# Designing a minibinder against a Terriglobales cupin domain

## The starting design and its seat

The starting design is an 82-residue minibinder set against a cupin type-1 domain-containing protein from Terriglobales. Every structure and binding outcome here is a computer prediction, and nothing is measured experimentally.

Target sequence: MKRLIPALALALASSFVAAQTGGITVWSKGMPPDGIKGKAEFGDHELSISHREKDGRAELHKTKADVMVIQSGTATLVSGGEVIDPVPTAPNEIQGSGIRNGTKRTVGPGDVIEIPIGVPHQFFLAPGTQITYVVVKVVKQP

Starting binder sequence: EEYYYYSEEDEDEIFDLLMKIKRGELDVKEAAKYIYKVAKRFKGERLKKLIEMLKVFMKSIDKEEYKKEFLKAIKRLEEKLQ

The binder's N-terminal loop lies along a target strand, where the backbone of binder Tyr6 hydrogen bonds with target Ile49 and His51. Helix 1 of the binder presents acidic side chains to target Arg52 and Arg57, then continues past target Val87 and Asp85. Helix 3 rests on the target stretch from Val87 to Ala90.

Each round alters the parent sequence, meaning the best design so far, and is judged against it.

## Helix 1 and the target's arginines

Round 1 makes the change Glu9Asp. Binder Glu9 hydrogen bonds to the backbone of target Glu53 and Lys54, and packs on the lysine. Predicted recognition of the target improves, and the variant becomes the parent sequence. Asp9 keeps those bonds and also packs on target Arg52 and Glu53, while binder Glu8 gains a backbone bond to target His51. The shorter side chain may draw the helix closer.

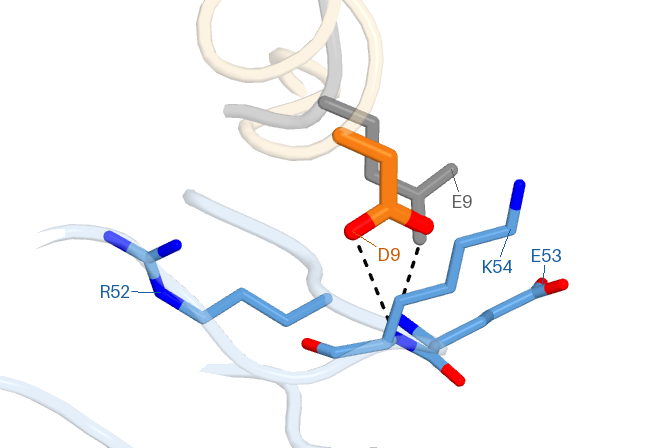
Glu9Asp beside target Arg52, Glu53 and Lys54, with the old side chain gray, the new one orange and target residues blue. Each close-up shows one of several predicted models, with close polar atoms joined by dashes; some don't hold up in repeat predictions, and the text doesn't count them.

Round 2 combines Glu8Gln, Lys22Leu, Glu45Phe and Met53Leu. Binder Glu8 hydrogen bonds to target Ser50 and forms a salt bridge with target Arg52. Lys22 bonds to the backbone of target Pro86, Met53 packs on target Thr89, and Glu45 has no lasting contact. The modelled complex appears far less stable than with the parent sequence. The binder cannot be placed reliably, and no single change can be blamed.

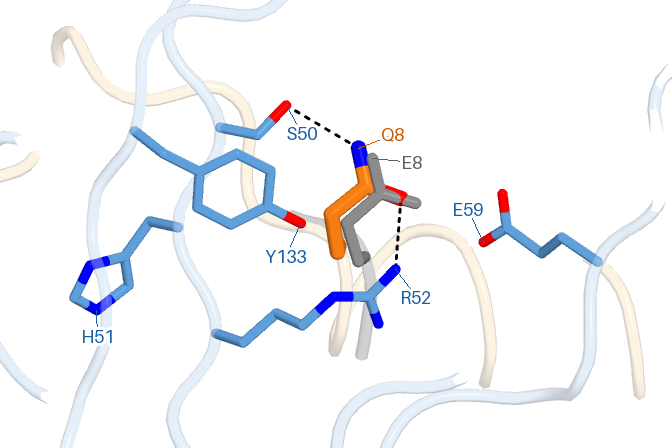
Glu8Gln with target Ser50, His51, Arg52 and Glu59.

Round 3 tries Glu8Arg alone, reversing a charge that lies near both target Arg52 and target Glu59. Predicted affinity turns out much lower. Arg8 forms a salt bridge with target Glu59, but loses the bond to target Ser50 and sits near target Arg52 and Arg57. Repulsion from these arginines may outweigh the new pairing.

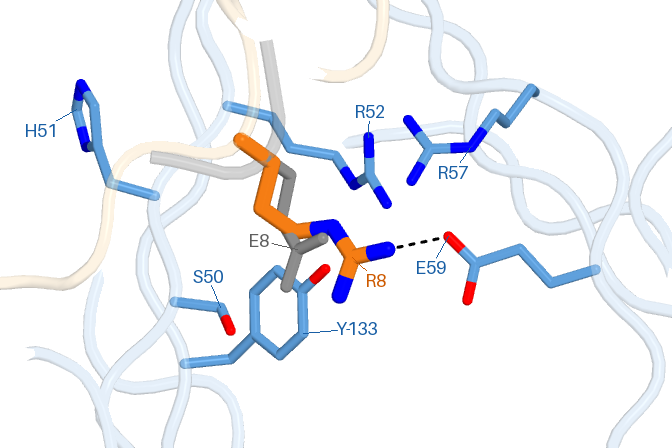
Glu8Arg among target Ser50, Arg52, Arg57 and Glu59.

Round 4 introduces Phe15Met. The binder's ring packs on target Arg57, Val87, Gln95 and Gly96. Computed affinity decreases relative to the parent sequence. Met15 retains target Arg57 and reaches Thr89, but leaves the rest of the patch. A broad, flat ring probably covers this surface better than a flexible chain.

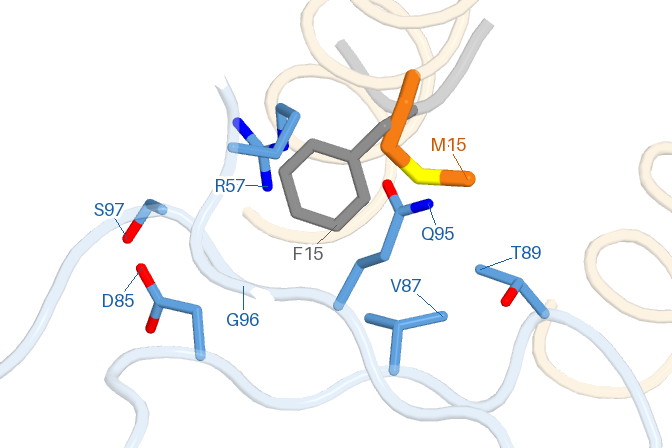
Phe15Met with target Arg57, Val87, Thr89, Gln95 and Gly96.

## The N-terminal loop and the two contact helices

Round 5 combines Tyr4Phe, Tyr6Ile, Glu8Lys and Lys43Gly. Binder Tyr4 packs on target Pro32 and Ile49, and Tyr6 on target Gly38 and Lys39. Glu8 pairs with target Arg52, while Lys43 has no steady contact. The variant is expected to bind about as well as the parent sequence, which stays in place. Phe4 packs much as tyrosine does, Ile6 keeps the backbone bonds to the target strand, and Lys8 pairs with target Glu59. A neutral total can conceal opposing effects.

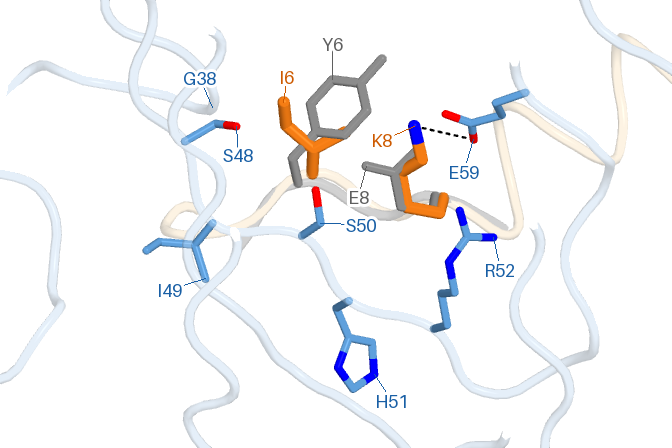
Glu8Lys and Tyr6Ile with target Gly38, Ile49, Ser50, His51, Arg52 and Glu59.

Round 6 makes Met19Leu, where the binder's methionine packs on target Asp85 and Val87. The predicted effect on binding is favorable, and Leu19 joins the parent sequence. Leucine touches only target Asp85, and binder Asp12 gains a hydrogen bond to target Gln95. Leucine's compact, less flexible side chain may be easier to settle here.

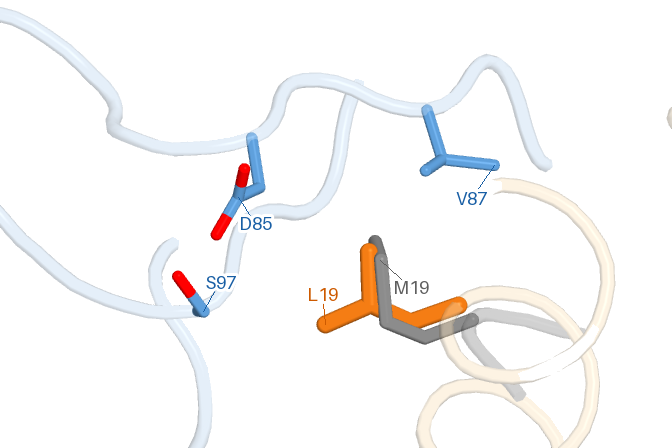
Met19Leu beside target Asp85 and Val87.

Round 7 tests Phe57Met in helix 3, where the ring packs on target Val87. Modelled recognition is poorer than with the parent sequence. Met57 touches target Val87 and Thr89, but helix 1 loses the salt bridge from Glu8 to target Arg52 and the bond from Asp12 to target Gln95. The rigid ring may help position both helices.

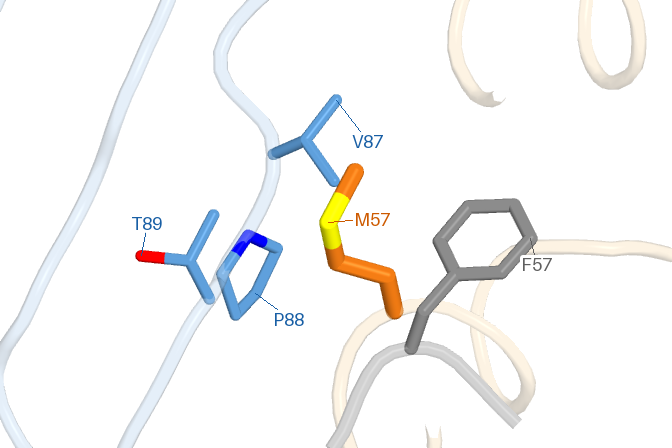
Phe57Met with target Val87, Pro88 and Thr89.

Round 8 takes Glu8Lys by itself, replacing the glutamate that bonds to target Ser50 and pairs with target Arg52. The predicted complex appears much less stable. Lys8 again reaches target Glu59, but loses the Ser50 bond and brings positive charge beside target Arg52. In round 5 the accompanying changes, or the different parent sequence, may have masked this cost; the contacts do not show how.

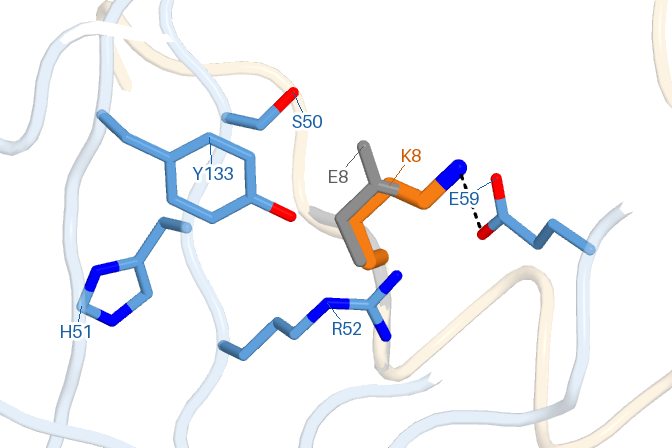
Glu8Lys with target Ser50, His51, Arg52 and Glu59.

Round 9 makes Tyr4Pro, at a binder position packing on target Met31 and Pro32. Computed affinity is essentially unchanged, so Tyr4 stays. Proline keeps both contacts and adds a backbone bond to target Gly38. This patch seems to accept a nonpolar surface without requiring an aromatic ring.

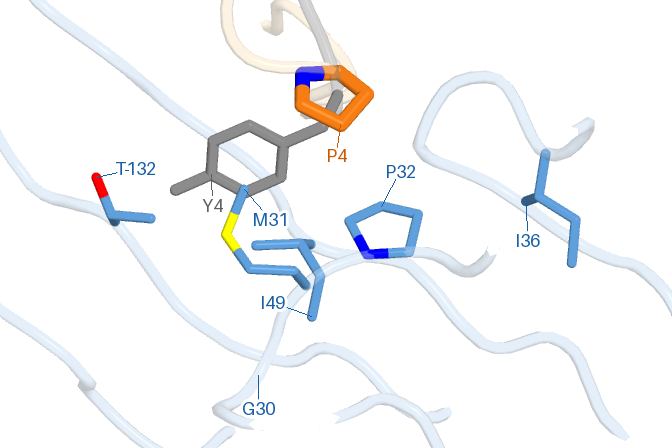
Tyr4Pro beside target Met31, Pro32 and Ile49.

Round 10 combines Tyr6Phe, Lys49Asp, Glu52Thr and Val56Thr. Binder Tyr6 packs on target Gly38 and Lys39, Lys49 has no steady partner, Glu52 grazes target Ala90, and Val56 packs on target Pro88, Thr89 and Ala90. Predicted affinity increases, and all four changes enter the parent sequence.

Phe6 keeps only the backbone bonds. Asp49 forms a salt bridge with target Lys39, despite nearby target Glu41. Thr52 packs on target Ala90, and Thr56 preserves valine's contacts. Meanwhile, binder Glu8 loses its salt bridge but still packs on target Arg52. The new charge pair and closer helix 3 packing are plausible contributors, though this round cannot separate them.

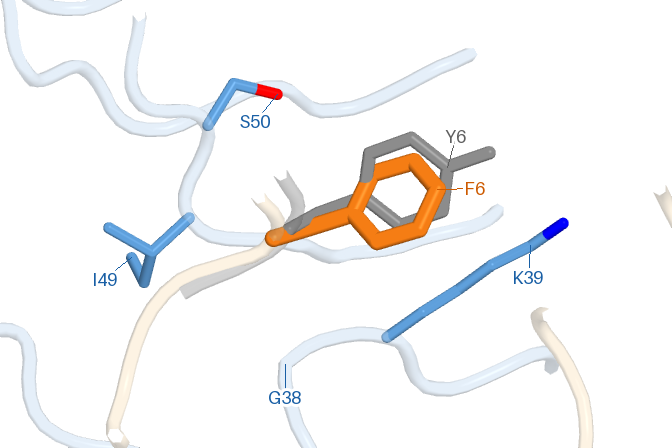
Tyr6Phe with target Gly38, Lys39, Ile49 and Ser50.

## Helix 1 beside target Asp85

Round 11 enlarges the binder residue packing on target Asp85 through Leu19Phe. The variant is expected to bind less tightly than the parent sequence. Phe19 adds contact with target Val87, but binder Arg23 loses its salt bridge to target Asp85. The bulky ring may disturb that neighboring pair.

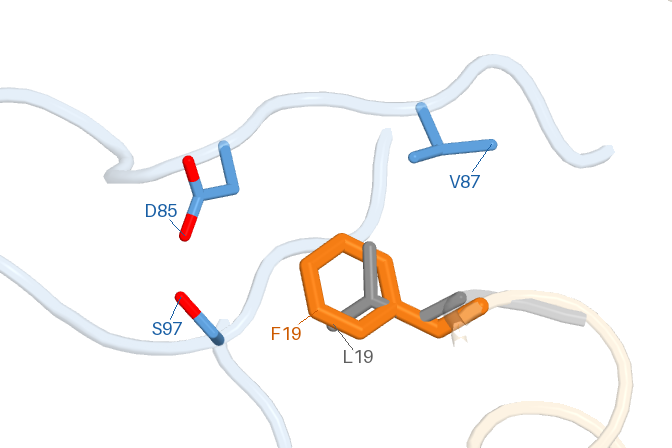
Leu19Phe beside target Asp85 and Val87.

Round 12 tries Leu19Ala, trimming the same side chain that lies against target Asp85. The computed effect is unfavorable for binding. Ala19 makes no lasting target contact, and the salt bridge from binder Arg23 again disappears. Alanine is probably too short to support this part of the interface.

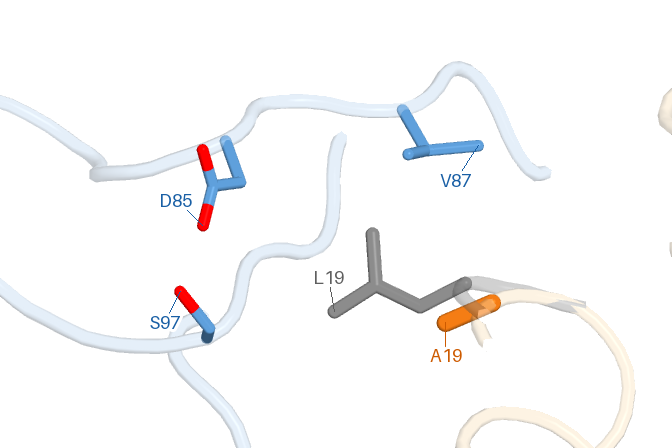
Leu19Ala with target Asp85, Val87 and Ser97.

Round 13 makes Leu19Ser, offering a hydroxyl where leucine meets target Asp85. Predicted recognition is far poorer than with the parent sequence. Ser19 finds no steady partner, and binder Arg23 loses its salt bridge. Serine's polarity and lower helix propensity may add to the cost of being small. Leucine remains.

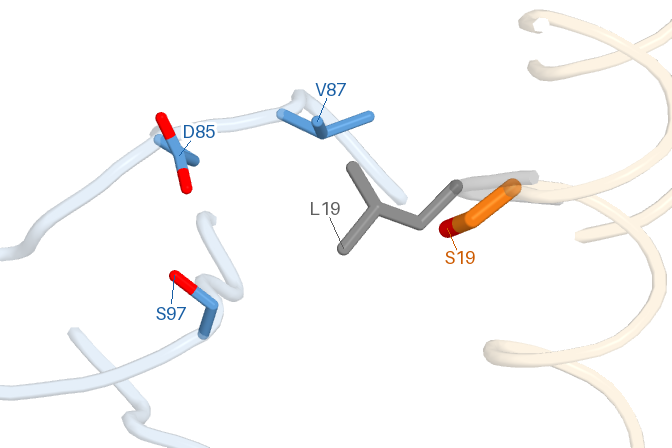
Leu19Ser near target Asp85 and Val87.

## Across the binding face

Round 14 combines Ser7Gln, Glu8Asp, Phe15His and Arg23Thr. Binder Ser7 only brushes target His51, Glu8 bonds to target Ser50, Phe15 covers the patch around target Val87, and Arg23 pairs with target Asp85. The modelled complex appears far less stable, with no dependable placement of the binder. Disturbing several anchors along helix 1 could explain this, but their shares are unknown.

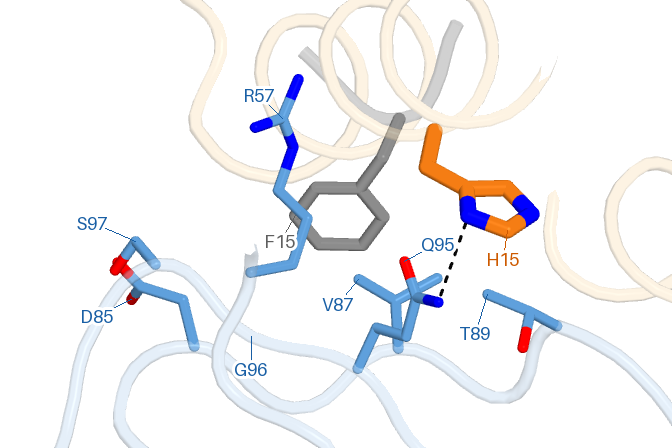
Phe15His with target Arg57, Val87, Thr89, Gln95 and Gly96.

Round 15 makes Asp49Trp, replacing the binder aspartate paired with target Lys39. Predicted affinity turns out lower. Trp49 makes no steady target contact, so nothing replaces the salt bridge. This suggests that Asp49 is useful in the parent sequence, although it does not prove that it drove the gain in round 10.

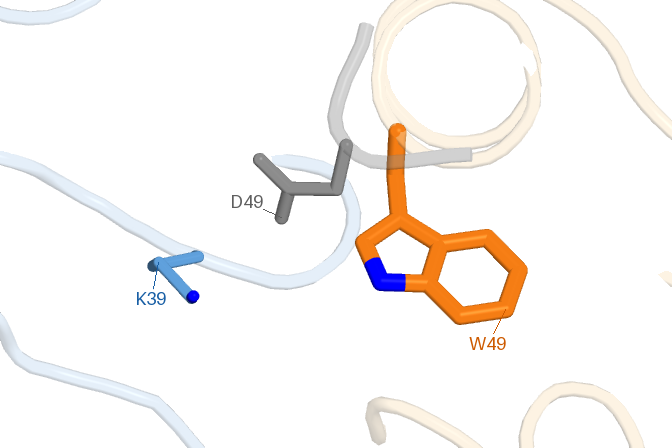
Asp49Trp near target Lys39.

Round 16 combines Tyr4Trp, Asp12Glu, Phe15Asp and Lys22Asn. Binder Tyr4 packs on target Met31, Pro32 and Ile49, and Asp12 pairs with target Arg52. Phe15 covers its patch around target Val87, and Lys22 bonds to the backbone of target Pro86. Computed affinity falls steeply, and the binder's position becomes uncertain. Putting a charge in place of the Phe15 ring is a reasonable suspect, but that change is not isolated.

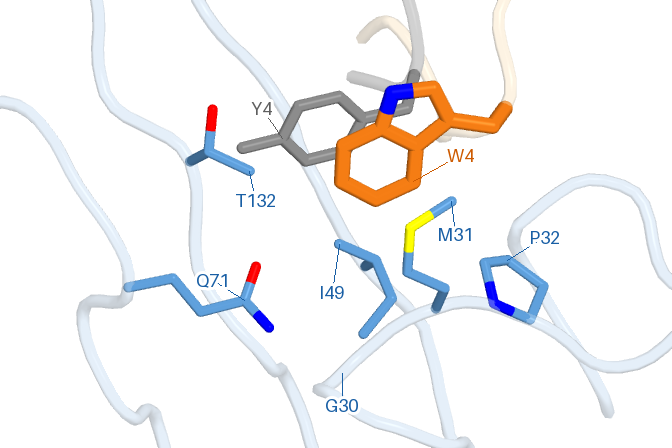
Tyr4Trp with target Met31, Pro32 and Ile49.

## Helix 1 beside target Ser50

Round 17 tests Glu8Trp. The binder's glutamate hydrogen bonds to target Ser50, packs on target Ser50 and Arg52, and makes a backbone bond with target His51. The variant is expected to bind much less tightly. Trp8 keeps both bonds and the Arg52 packing, so the contacts explain little. Added bulk and the loss of negative charge near the target's arginines may both matter.

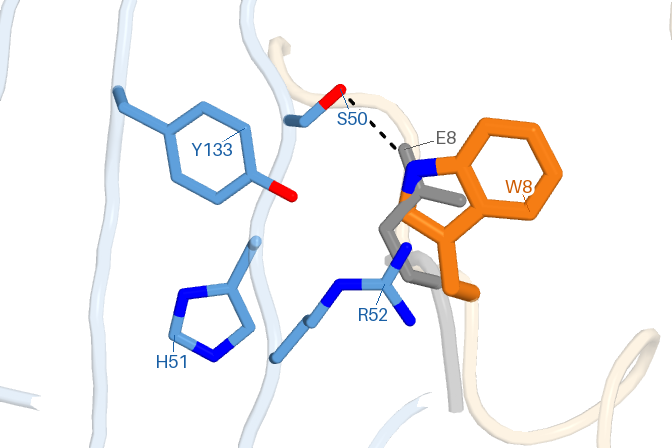
Glu8Trp with target Ser50, His51, Arg52 and Tyr133.

Round 18 places a smaller ring between target Ser50 and Arg52 through Glu8His. The predicted effect is unfavorable, though less so than for tryptophan. His8 keeps the same contacts as Trp8. Its size may be easier to accommodate, but it too lacks the negative charge.

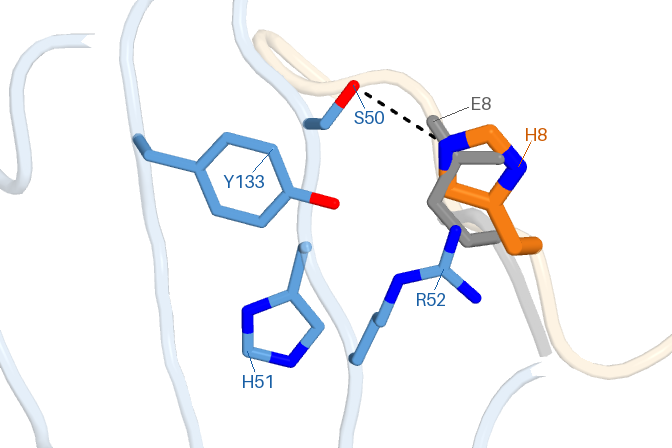
Glu8His beside target Ser50, His51 and Arg52.

Round 19 makes Glu8Tyr, again replacing the glutamate bonded to target Ser50 and His51. Modelled recognition is far poorer than with the parent sequence. Tyr8 bonds to target Ser50 but loses the backbone bond to His51, and binder Asp9 loses its bonds to target Glu53 and Lys54. The ring seems to displace the start of helix 1.

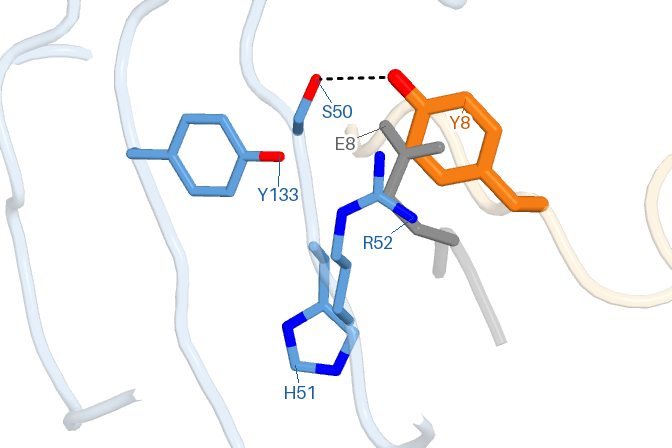
Glu8Tyr near target Ser50, His51, Arg52 and Tyr133.

## What the target asks of a binder

The best design is the one from round 10, carrying Tyr6Phe, Glu9Asp, Met19Leu, Lys49Asp, Glu52Thr and Val56Thr. It is predicted to bind far better than the starting design, with a confidently modelled interface.

Final binder sequence: EEYYYFSEDDEDEIFDLLLKIKRGELDVKEAAKYIYKVAKRFKGERLKDLITMLKTFMKSIDKEEYKKEFLKAIKRLEEKLQ

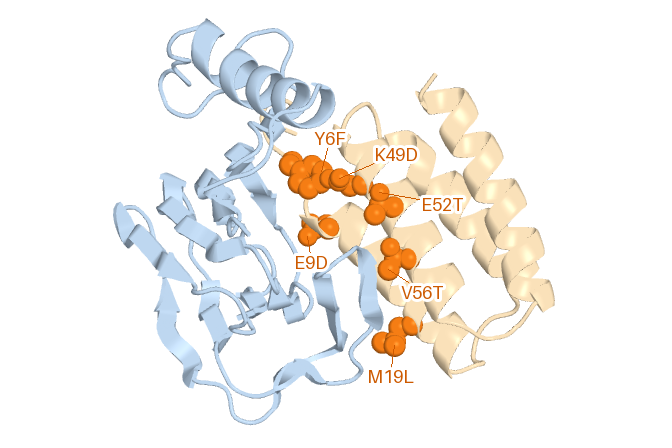
The whole final complex, with the target pale blue, the binder pale orange and side chains that differ from the start as orange spheres.

The predictions favor an acidic start to helix 1. Binder Glu8 outperforms every replacement tried singly, even when it forms no salt bridge, and Asp9 suits the backbone of target Glu53 and Lys54. Asp12 and Asp16 pair with target Arg52 and Arg57, though neither is tested alone.

Further along, the predictions favor phenylalanine at binder positions 15 and 57, both against target Val87. Position 19 prefers a medium-sized aliphatic side chain, with leucine the best tried, leaving Arg23 paired with target Asp85. Helix 3 does well with Asp49 facing target Lys39, and its threonines at 52 and 56 are supported as part of a group. The N-terminal loop seems more tolerant, with its backbone bonds to the target strand persisting as side chains vary.

By these predictions, a design should avoid positive or aromatic side chains at position 8, methionine in place of Phe15 or Phe57, small or bulky residues at 19, and tryptophan at 49. A newly gained contact is worth judging alongside what its neighbors lose.